# Reading a nanobody interface on a Micrococcales toxin

A histidine on a strand of this Micrococcales toxin is the landmark of the binding site, with two CDR2 residues of the starting nanobody (VHH) resting against it. Nothing here draws on binding measurements; every structure and every effect is predicted.

Target sequence: MSITWSSAAGKHGIARDEVIFAMSRAHLVVDPFGPRRAGRLRPPALYIGPSRSGTLEILAMHEPPRHIFVFHVMRLRHSTAAAVGYEGEGT

Starting nanobody: QVQLQESGGGLVQAGGSLRLSCAASGYTSSINNMGWYRQAPGKEREFVAAINRGGPTGYADSVKGRFTISRDNAKNTVYLQMNSLKPEDTAVYYCAARVFLSTTSPYWGQGTQVTVSS

This is the structural model for those sequences.
């Protein structure tokens, strides 16, 4: 498993080790999440998972067989939770 | 190394109910997330519902309040209870299982047809 990161993934100050923990312990994974975005080969995956910074929402491109590109990380927003009907921790 | 078998699809009138089952076999101890997706003719496969091994669930907005996902860990089986069915729910329903440490791709079942007539 290899992971790469966009510059935007660091925008909200959440450390990469926190993101990896949140993905490994995810409360919910939705893949595919939504339609393909313009210029992308596949829809993204959504992870909702725990961290010491609170519950996170994480968007990543899954690039089979063993590569993940993380391009969005922040604390879980109500709109994201609502989009997937998630009512667990962090809502 | 994980096989998924869906069952319970069929023809039902609008307002009716169906219960889908997805039985997992093979290397099932590593499955941490299971879910249901659907694909209608001419559309992309879309998320319906997901459940984590620990219990948390999620639902697409279009099915909230009508569909319920549940899990029997002893049987390695996930269920989708579909109530108040609408013609718009007509699709092939696919079970997916995710093994965190193995691959980025989920394992998929073969699909089961659900047809809702008016």
């Amino acid at each position: 498993m290899s992971i790469t990161w966009s510059s935007a993934a660091g925008k909200h100050g959440i450390a990469r080790d926190e993101v990896i923990f949140a993905m490994s312990r995810a409360h919910l994974v939705v893949d595919p999440f939504g339609p393909r975005r313009a210029g992308r080969l596949r829809p993204p995956a959504l992870y909702i998972g725990p961290s010491r910074s609170g519950t996170l929402e994480i968007l990543a491109m899954h690039e089979p067989p063993r590569h993940i590109f993380v391009f969005h990380v922040m604390r879980l927003r109500h709109s994201t939770a609502a989009a997937v009907g998630y009512e667990g921790e962090g809502t | 190394q994980v096989q998924l078998q869906e069952s319970g699809g069929g023809l039902v009138q609008a307002g009716g109910s169906l219960r889908l089952s997805c039985a997992a076999s093979g290397y099932t101890s590593s499955i941490n997330n299971m879910g249901w997706y659907r694909q209608a003719p001419g559309k992309e496969r879309e998320f319906v519902a997901a459940i984590n091994r620990g219990g948390p669930t999620g639902y697409a907005d279009s099915v909230k309040g009508r569909f319920t996902i549940s899990r029997d860990n002893a049987k390695n089986t996930v269920y989708l209870q579909m109530n108040s069915l609408k013609p718009e729910d007509t699709a092939v329903y696919y079970c997916a299982a995710r093994v965190f440490l193995s691959t980025t791709s989920p394992y998929w079942g073969q699909g089961t047809q659900v047809t809702v007539s008016s």

That histidine is target His27, and its partners are binder Asn52 and Pro56. Further along, target Val29 meets binder Asn33 and Arg98, and target Asp31 forms a salt bridge with the same arginine. Binder Tyr59 makes backbone hydrogen bonds with target Val84 and Gly85, while CDR3 reaches a patch around target Met1, Met23 and Ile68. Each trial makes one binder mutation in the running best, initially the starting nanobody.

## CDR2 between target His27 and the C-terminal tail

Following Thr57 to Phe, the complex shows impaired predicted binding, so threonine stays. Thr57 only grazes target Leu28 and the stretch from Gly85 to Glu87. With phenylalanine, the nanobody has no reliably modelled placement, so there are no new contacts to inspect. The ring may be too bulky for a residue running alongside the target's tail.

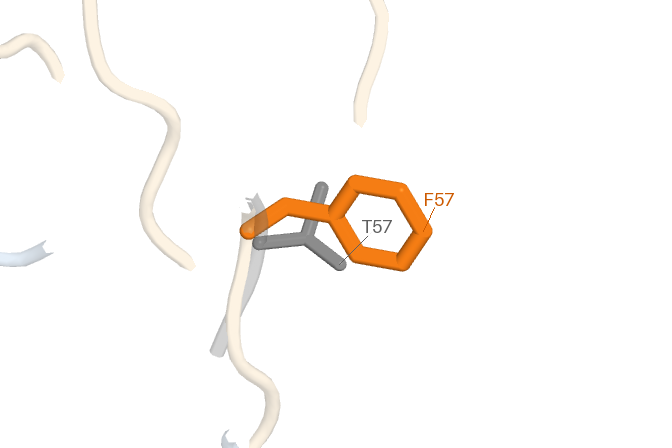
Thr57 to Phe, with the old side chain in gray and the new one in orange; target residues are blue in close-ups, though none is near enough to appear here. Dashes in these pictures mark polar contacts in a single prediction; some don't hold up in repeat predictions, and the text doesn't count them.

What the Pro56 to His variant does to predicted binding is improve it, and it becomes the running best. Proline rests on target His27 alone. Histidine keeps that contact and also reaches target Tyr86, Gly88 and Glu89. Its larger, flat ring plausibly helps by bridging the strand and the tail.

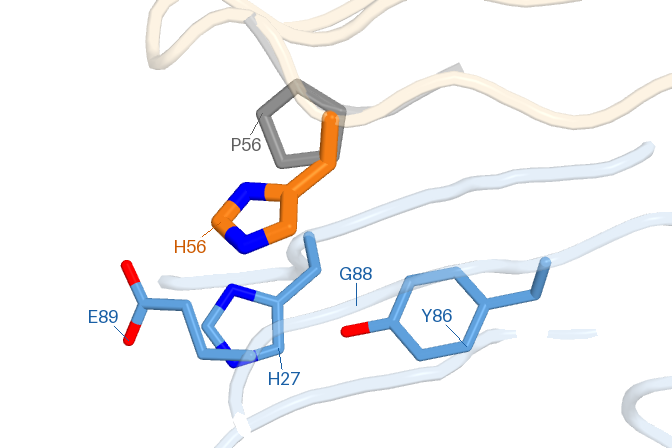
Pro56 to His, with target His27, Tyr86, Gly88 and Glu89.

For Gly58 to Val, the computed binding result is a large loss relative to the running best. Gly58 lies lightly against target Leu28, Val84, Gly85 and Tyr86, and the valine variant finds no dependable docking arrangement. Glycine has no side chain, so it likely permits the close approach that neighbouring binder Tyr59 needs for its backbone hydrogen bonds.

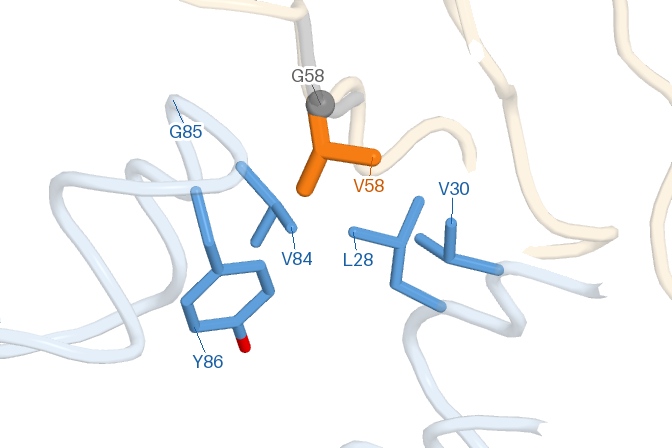
Gly58 to Val, overlaid on the earlier design's pose, with target Leu28, Val30, Val84, Gly85 and Tyr86.

Predicted binding, given Gly58 to Leu, drops sharply. Again, glycine's light contacts give way to a complex that cannot be placed with confidence. Leucine branches further from the backbone than valine and would chemically suit target Leu28 and Val84, so the likelier problem is lack of room.

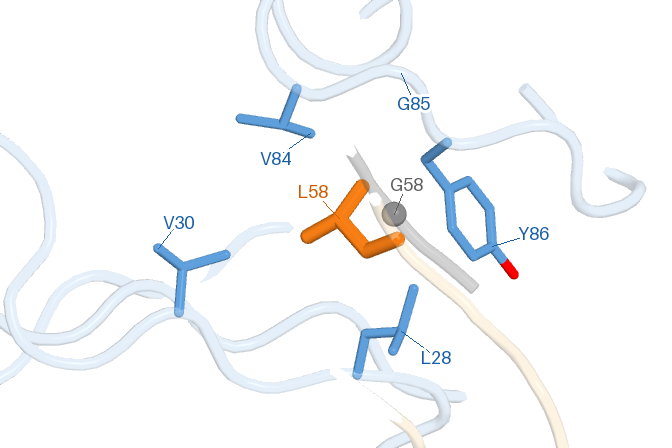
Gly58 to Leu, with target Leu28, Val30, Val84, Gly85 and Tyr86.

Following Asn52 to Arg, the complex shows severely impaired modelled binding. Asn52 leans on target His27 and hydrogen bonds to the backbone of both Ala26 and His27. The arginine variant yields no trustworthy pose. A short amide suits a nearby backbone, whereas a long, charged side chain probably overshoots it.

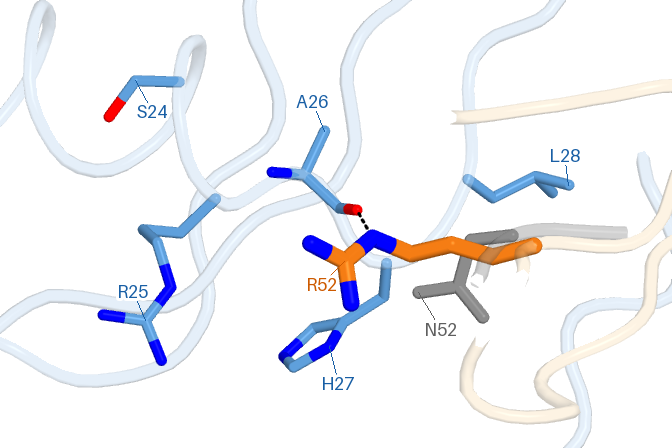
Asn52 to Arg, with target Ser24, Arg25, Ala26, His27 and Leu28.

What Asn52 to Thr does to predicted binding is reduce it. Threonine still touches target His27 and bonds to its backbone, but the bond to target Ala26 is gone. A new contact with target Leu28, and a hydrogen bond from binder Asn33 to the target Val29 backbone, do not make up the difference. A small polar residue seems to fit here, though a hydroxyl only partly replaces the amide.

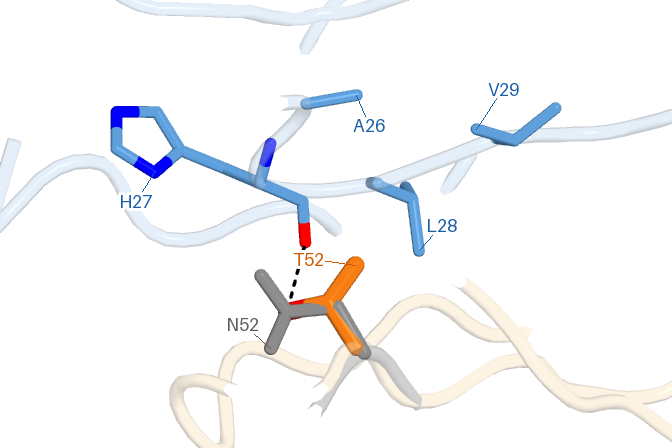
Asn52 to Thr, with target Ala26, His27, Leu28 and Val29.

For Thr57 to Trp, the result is a large predicted loss of binding. Where threonine only skims the tail, tryptophan lies against target Glu87 and makes a backbone hydrogen bond with it, and binder His56 gains a hydrogen bond to target His27. These added contacts do not explain the loss. Taken with phenylalanine, the result suggests that large aromatics are a poor fit at position 57.

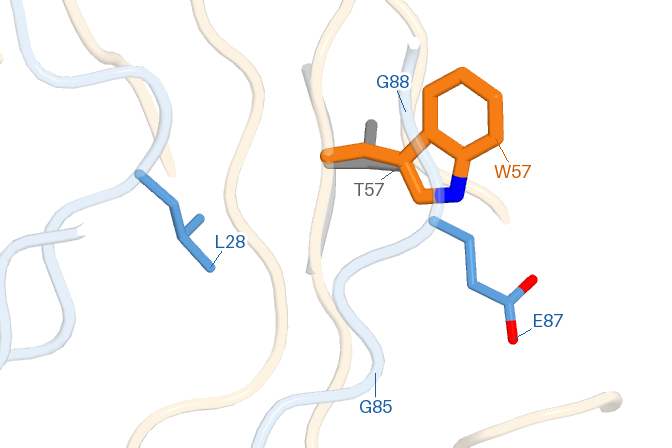
Thr57 to Trp, with target Leu28, Gly85, Glu87 and Gly88.

## Along the target from Leu28 to Asp31

Computed binding, given Ile51 to Leu, drops. Isoleucine makes only glancing contact with target Leu28, and leucine has no consistent contact at all. So small a change at the interface explains little; the different branching may instead alter how the base of CDR2 is supported.

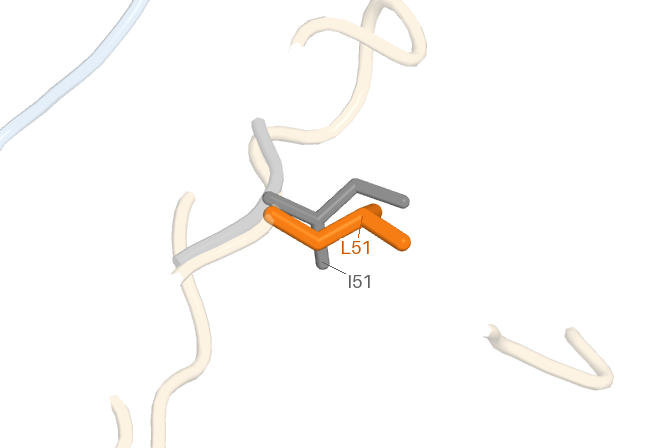
Ile51 to Leu, with no target residue near enough to be drawn.

Following Asn33 to Ser in CDR1, the complex shows weaker predicted binding. Asparagine sits against target Val29, which the shorter serine hardly reaches. Even a polar side chain can supply useful packing, and shortening this one probably leaves a gap over the strand.

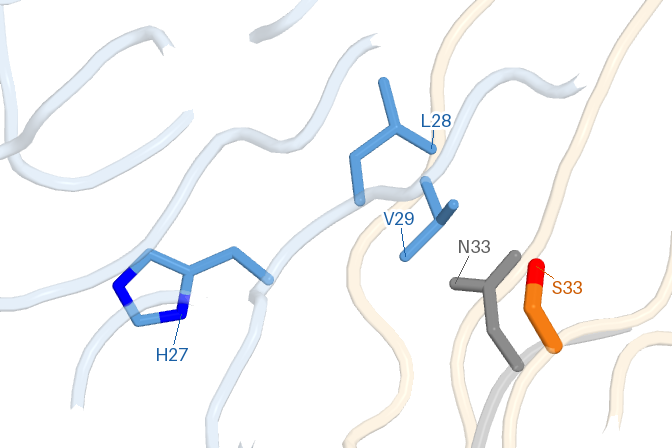
Asn33 to Ser, with target His27, Leu28 and Val29.

What Pro106 to Leu in CDR3 does to modelled binding is reduce it, so the running best still carries only Pro56 to His. Proline just brushes target Asp31, while leucine presses against it. Covering a carboxylate with hydrocarbon tends to be costly, and losing proline may also loosen the loop.

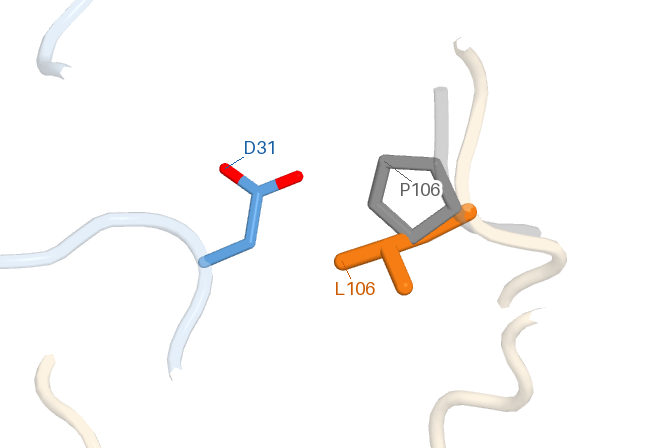
Pro106 to Leu, with target Asp31.

## CDR3 and the patch around target Met23

For Thr103 to Ile, the predicted binding result is a gain, and the mutation joins His56 in the running best. Threonine has only faint contact with target Met1, His62 and Ile68. Isoleucine nestles among target Met1, Met23, Ser24, Tyr47 and Ile68, and its backbone hydrogen bonds to Tyr47. The likely reason is that a larger hydrophobic side chain fills this mostly nonpolar patch.

Contacts shift elsewhere too. Binder Phe47 picks up target Leu28, binder His56 bonds to the target Gly88 backbone, and binder Phe100 leaves target Ser24. Binder Asn52 trades its bond to the target Ala26 backbone for one to His27.

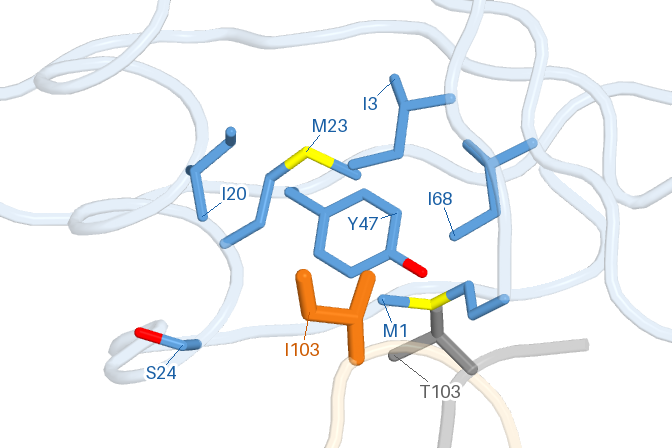
Thr103 to Ile, with target Met1, Ile3, Ile20, Met23, Ser24, Tyr47 and Ile68.

Expected binding, given Thr104 to Ile, falls. Threonine rests on target Ile68, and isoleucine adds target Met1 and His62. However, binder Ile103 loses target Met1 and Ser24, and binder His56 loses its bond to target Gly88. The adjacent isoleucines appear to compete for the same surface, and Thr104 is retained.

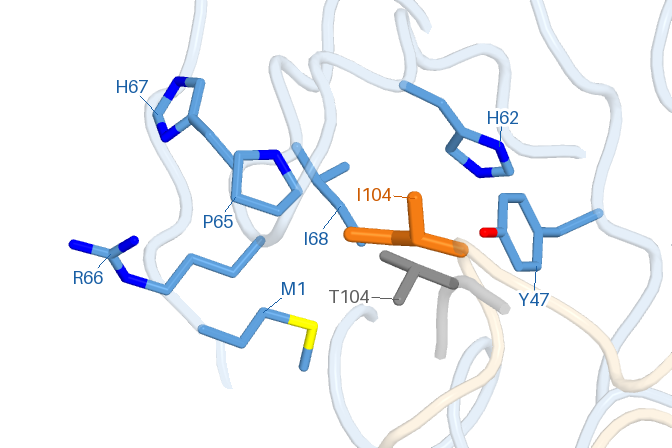
Thr104 to Ile, with target Met1, Tyr47, His62 and Pro65 through Ile68.

## CDR2 and CDR3 around target Ser24 and His27

Following His56 to Leu, the complex shows greatly impaired predicted binding. Leucine keeps target Tyr86 and Gly88 but gives up histidine's contact with target His27 and its bond to the Gly88 backbone. Binder Asn52 loses its packing and hydrogen bond with target His27, bonding to that residue's backbone instead, and binder Phe47 leaves target Leu28. Binder Tyr37 gains target Pro32 and binder Arg98 gains a salt bridge to target Asp31, but these apparently cannot offset the looser hold on His27.

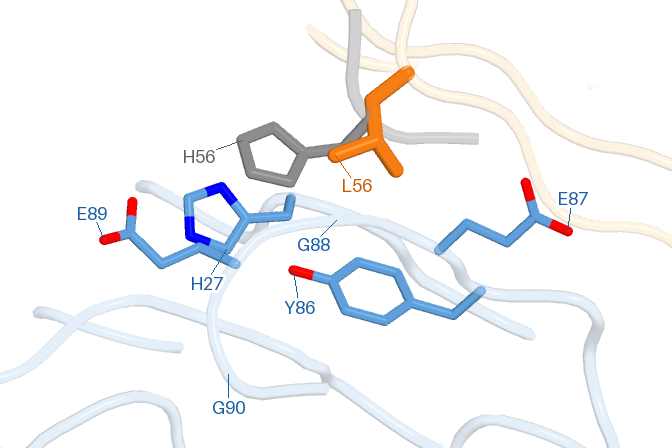
His56 to Leu, with target His27 and Tyr86 through Gly90.

What Val99 to Pro does to computed binding is essentially nothing, and valine stays. Either residue only grazes target Ser24. Binder Asn33 gains a bond to the target His27 backbone and binder Thr104 reaches target Met1, while binder Asn52 loses its bond to target His27 and binder Phe100 leaves target Arg25. These exchanges may simply cancel.

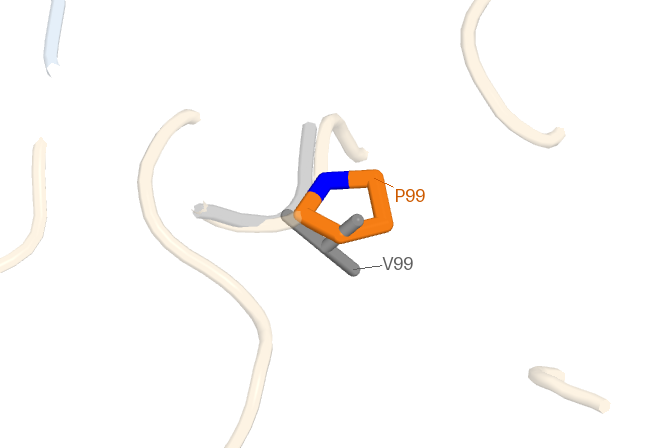
Val99 to Pro, with no target residue near enough to be drawn.

For Asn52 to Lys, the predicted binding result is a large loss. Asparagine both touches and hydrogen bonds to target His27, whereas the lysine variant cannot be docked convincingly. This echoes arginine and suggests that long, positive side chains do not fit, although the two trials cannot separate length from charge.

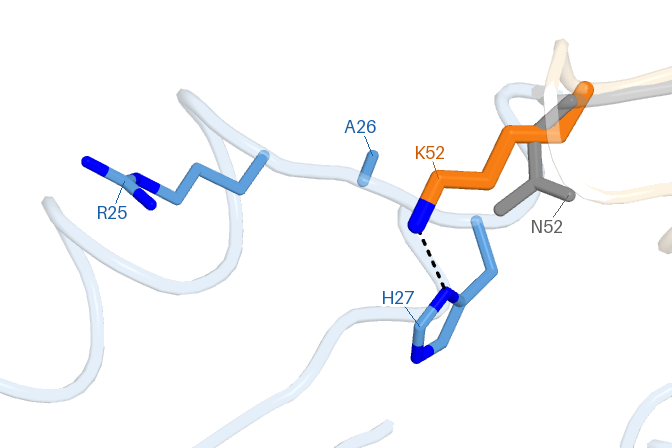
Asn52 to Lys, with target Arg25, Ala26 and His27.

Modelled binding, given His56 to Lys, drops steeply. Lysine still meets target His27, Tyr86 and Gly88, but lacks histidine's bond to the Gly88 backbone. Also lost are the contacts of binder Phe47 with target Leu28 and binder Phe100 with target Arg25, and the bond from binder Asn52 to target His27. A flexible chain may reach the same neighbours without steadying them as a ring does.

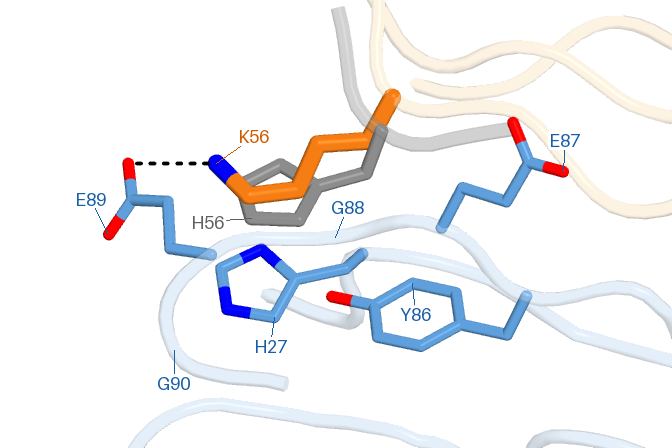
His56 to Lys, with target His27 and Tyr86 through Gly90.

Following Gly58 to Ala, the complex shows much weaker predicted binding. The added methyl turns light contact with target Leu28 and Val84 into direct packing. Meanwhile binder Phe47 loses target Leu28, and binder His56 loses both target His27 and its bond to Gly88. Even the smallest addition seems to wedge the surfaces apart, consistent with the valine and leucine results.

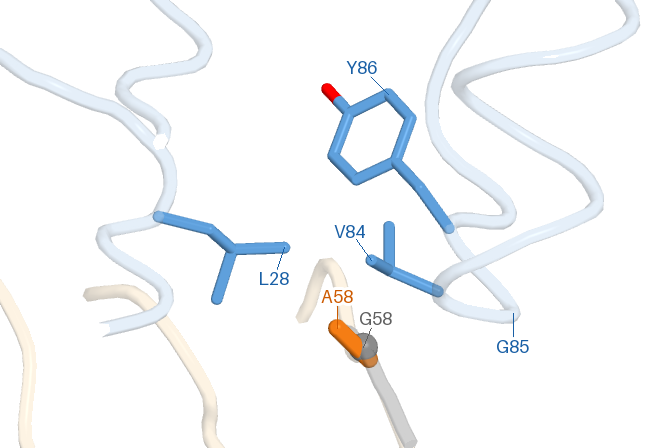
Gly58 to Ala, with target Leu28, Val84, Gly85 and Tyr86.

What His56 to Pro does to predicted binding is improve it, and this return to the starting residue becomes the running best. Proline gives up the hydrogen bond to target Gly88 but now touches target His27, Tyr86 and Gly88, where originally it met only His27. Binder Asn52 swaps its bond to target His27 for one to the Ala26 backbone. Histidine is thus preferred with Thr103 present, and proline with Ile103. Ile103 may seat the nanobody so that proline can reach the tail, though the contacts do not fully explain the reversal.

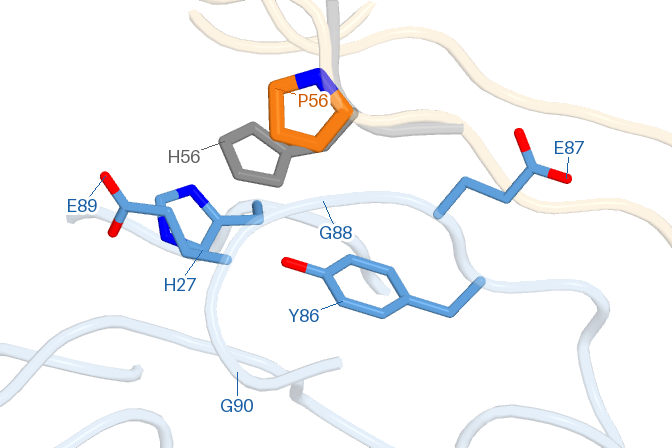
His56 to Pro, with target His27 and Tyr86 through Gly90.

## The whole interface

The best design overall: QVQLQESGGGLVQAGGSLRLSCAASGYTSSINNMGWYRQAPGKEREFVAAINRGGPTGYADSVKGRFTISRDNAKNTVYLQMNSLKPEDTAVYYCAARVFLSITSPYWGQGTQVTVSS

Because position 56 returns to proline, this design differs from the start only by Thr103 to Ile, yet its predicted binding is far better and its interface is modelled with confidence.

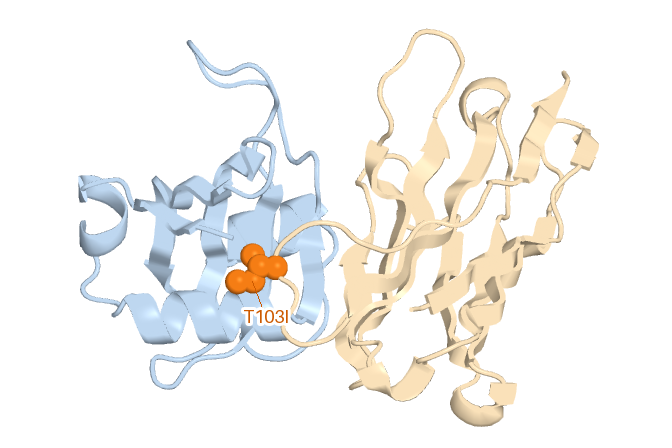
The whole final complex, with the target in pale blue, the binder in pale orange and the changed side chain, Ile103, as orange spheres.

The predictions favor a hydrophobic anchor at binder position 103, with isoleucine against target Met1, Met23, Ser24 and Tyr47. They prefer threonine beside it at 104 to a second isoleucine.

Around target His27, they favor a short amide at binder position 52 and a compact ring at 56, with proline best once Ile103 is present. Binder Thr57 and Gly58 appear to let CDR2 lie close to the target, where the Thr57 backbone pairs with target Glu87 and the binder Tyr59 backbone with target Val84 and Gly85. Binder Asn33, which ends up bonded to the target Ala26 backbone, is worth keeping, as are Ile51 and Pro106. Binder Tyr37, Glu44, Phe47, Lys64 and Arg98 are among the other residues in contact, but their preferences are untested.

What the predictions most strongly disfavor is a side chain at 58, a long cation at 52, leucine or lysine at 56, and tryptophan at 57. On this target, they reward filling the nonpolar patch under CDR3 while keeping CDR2 compact.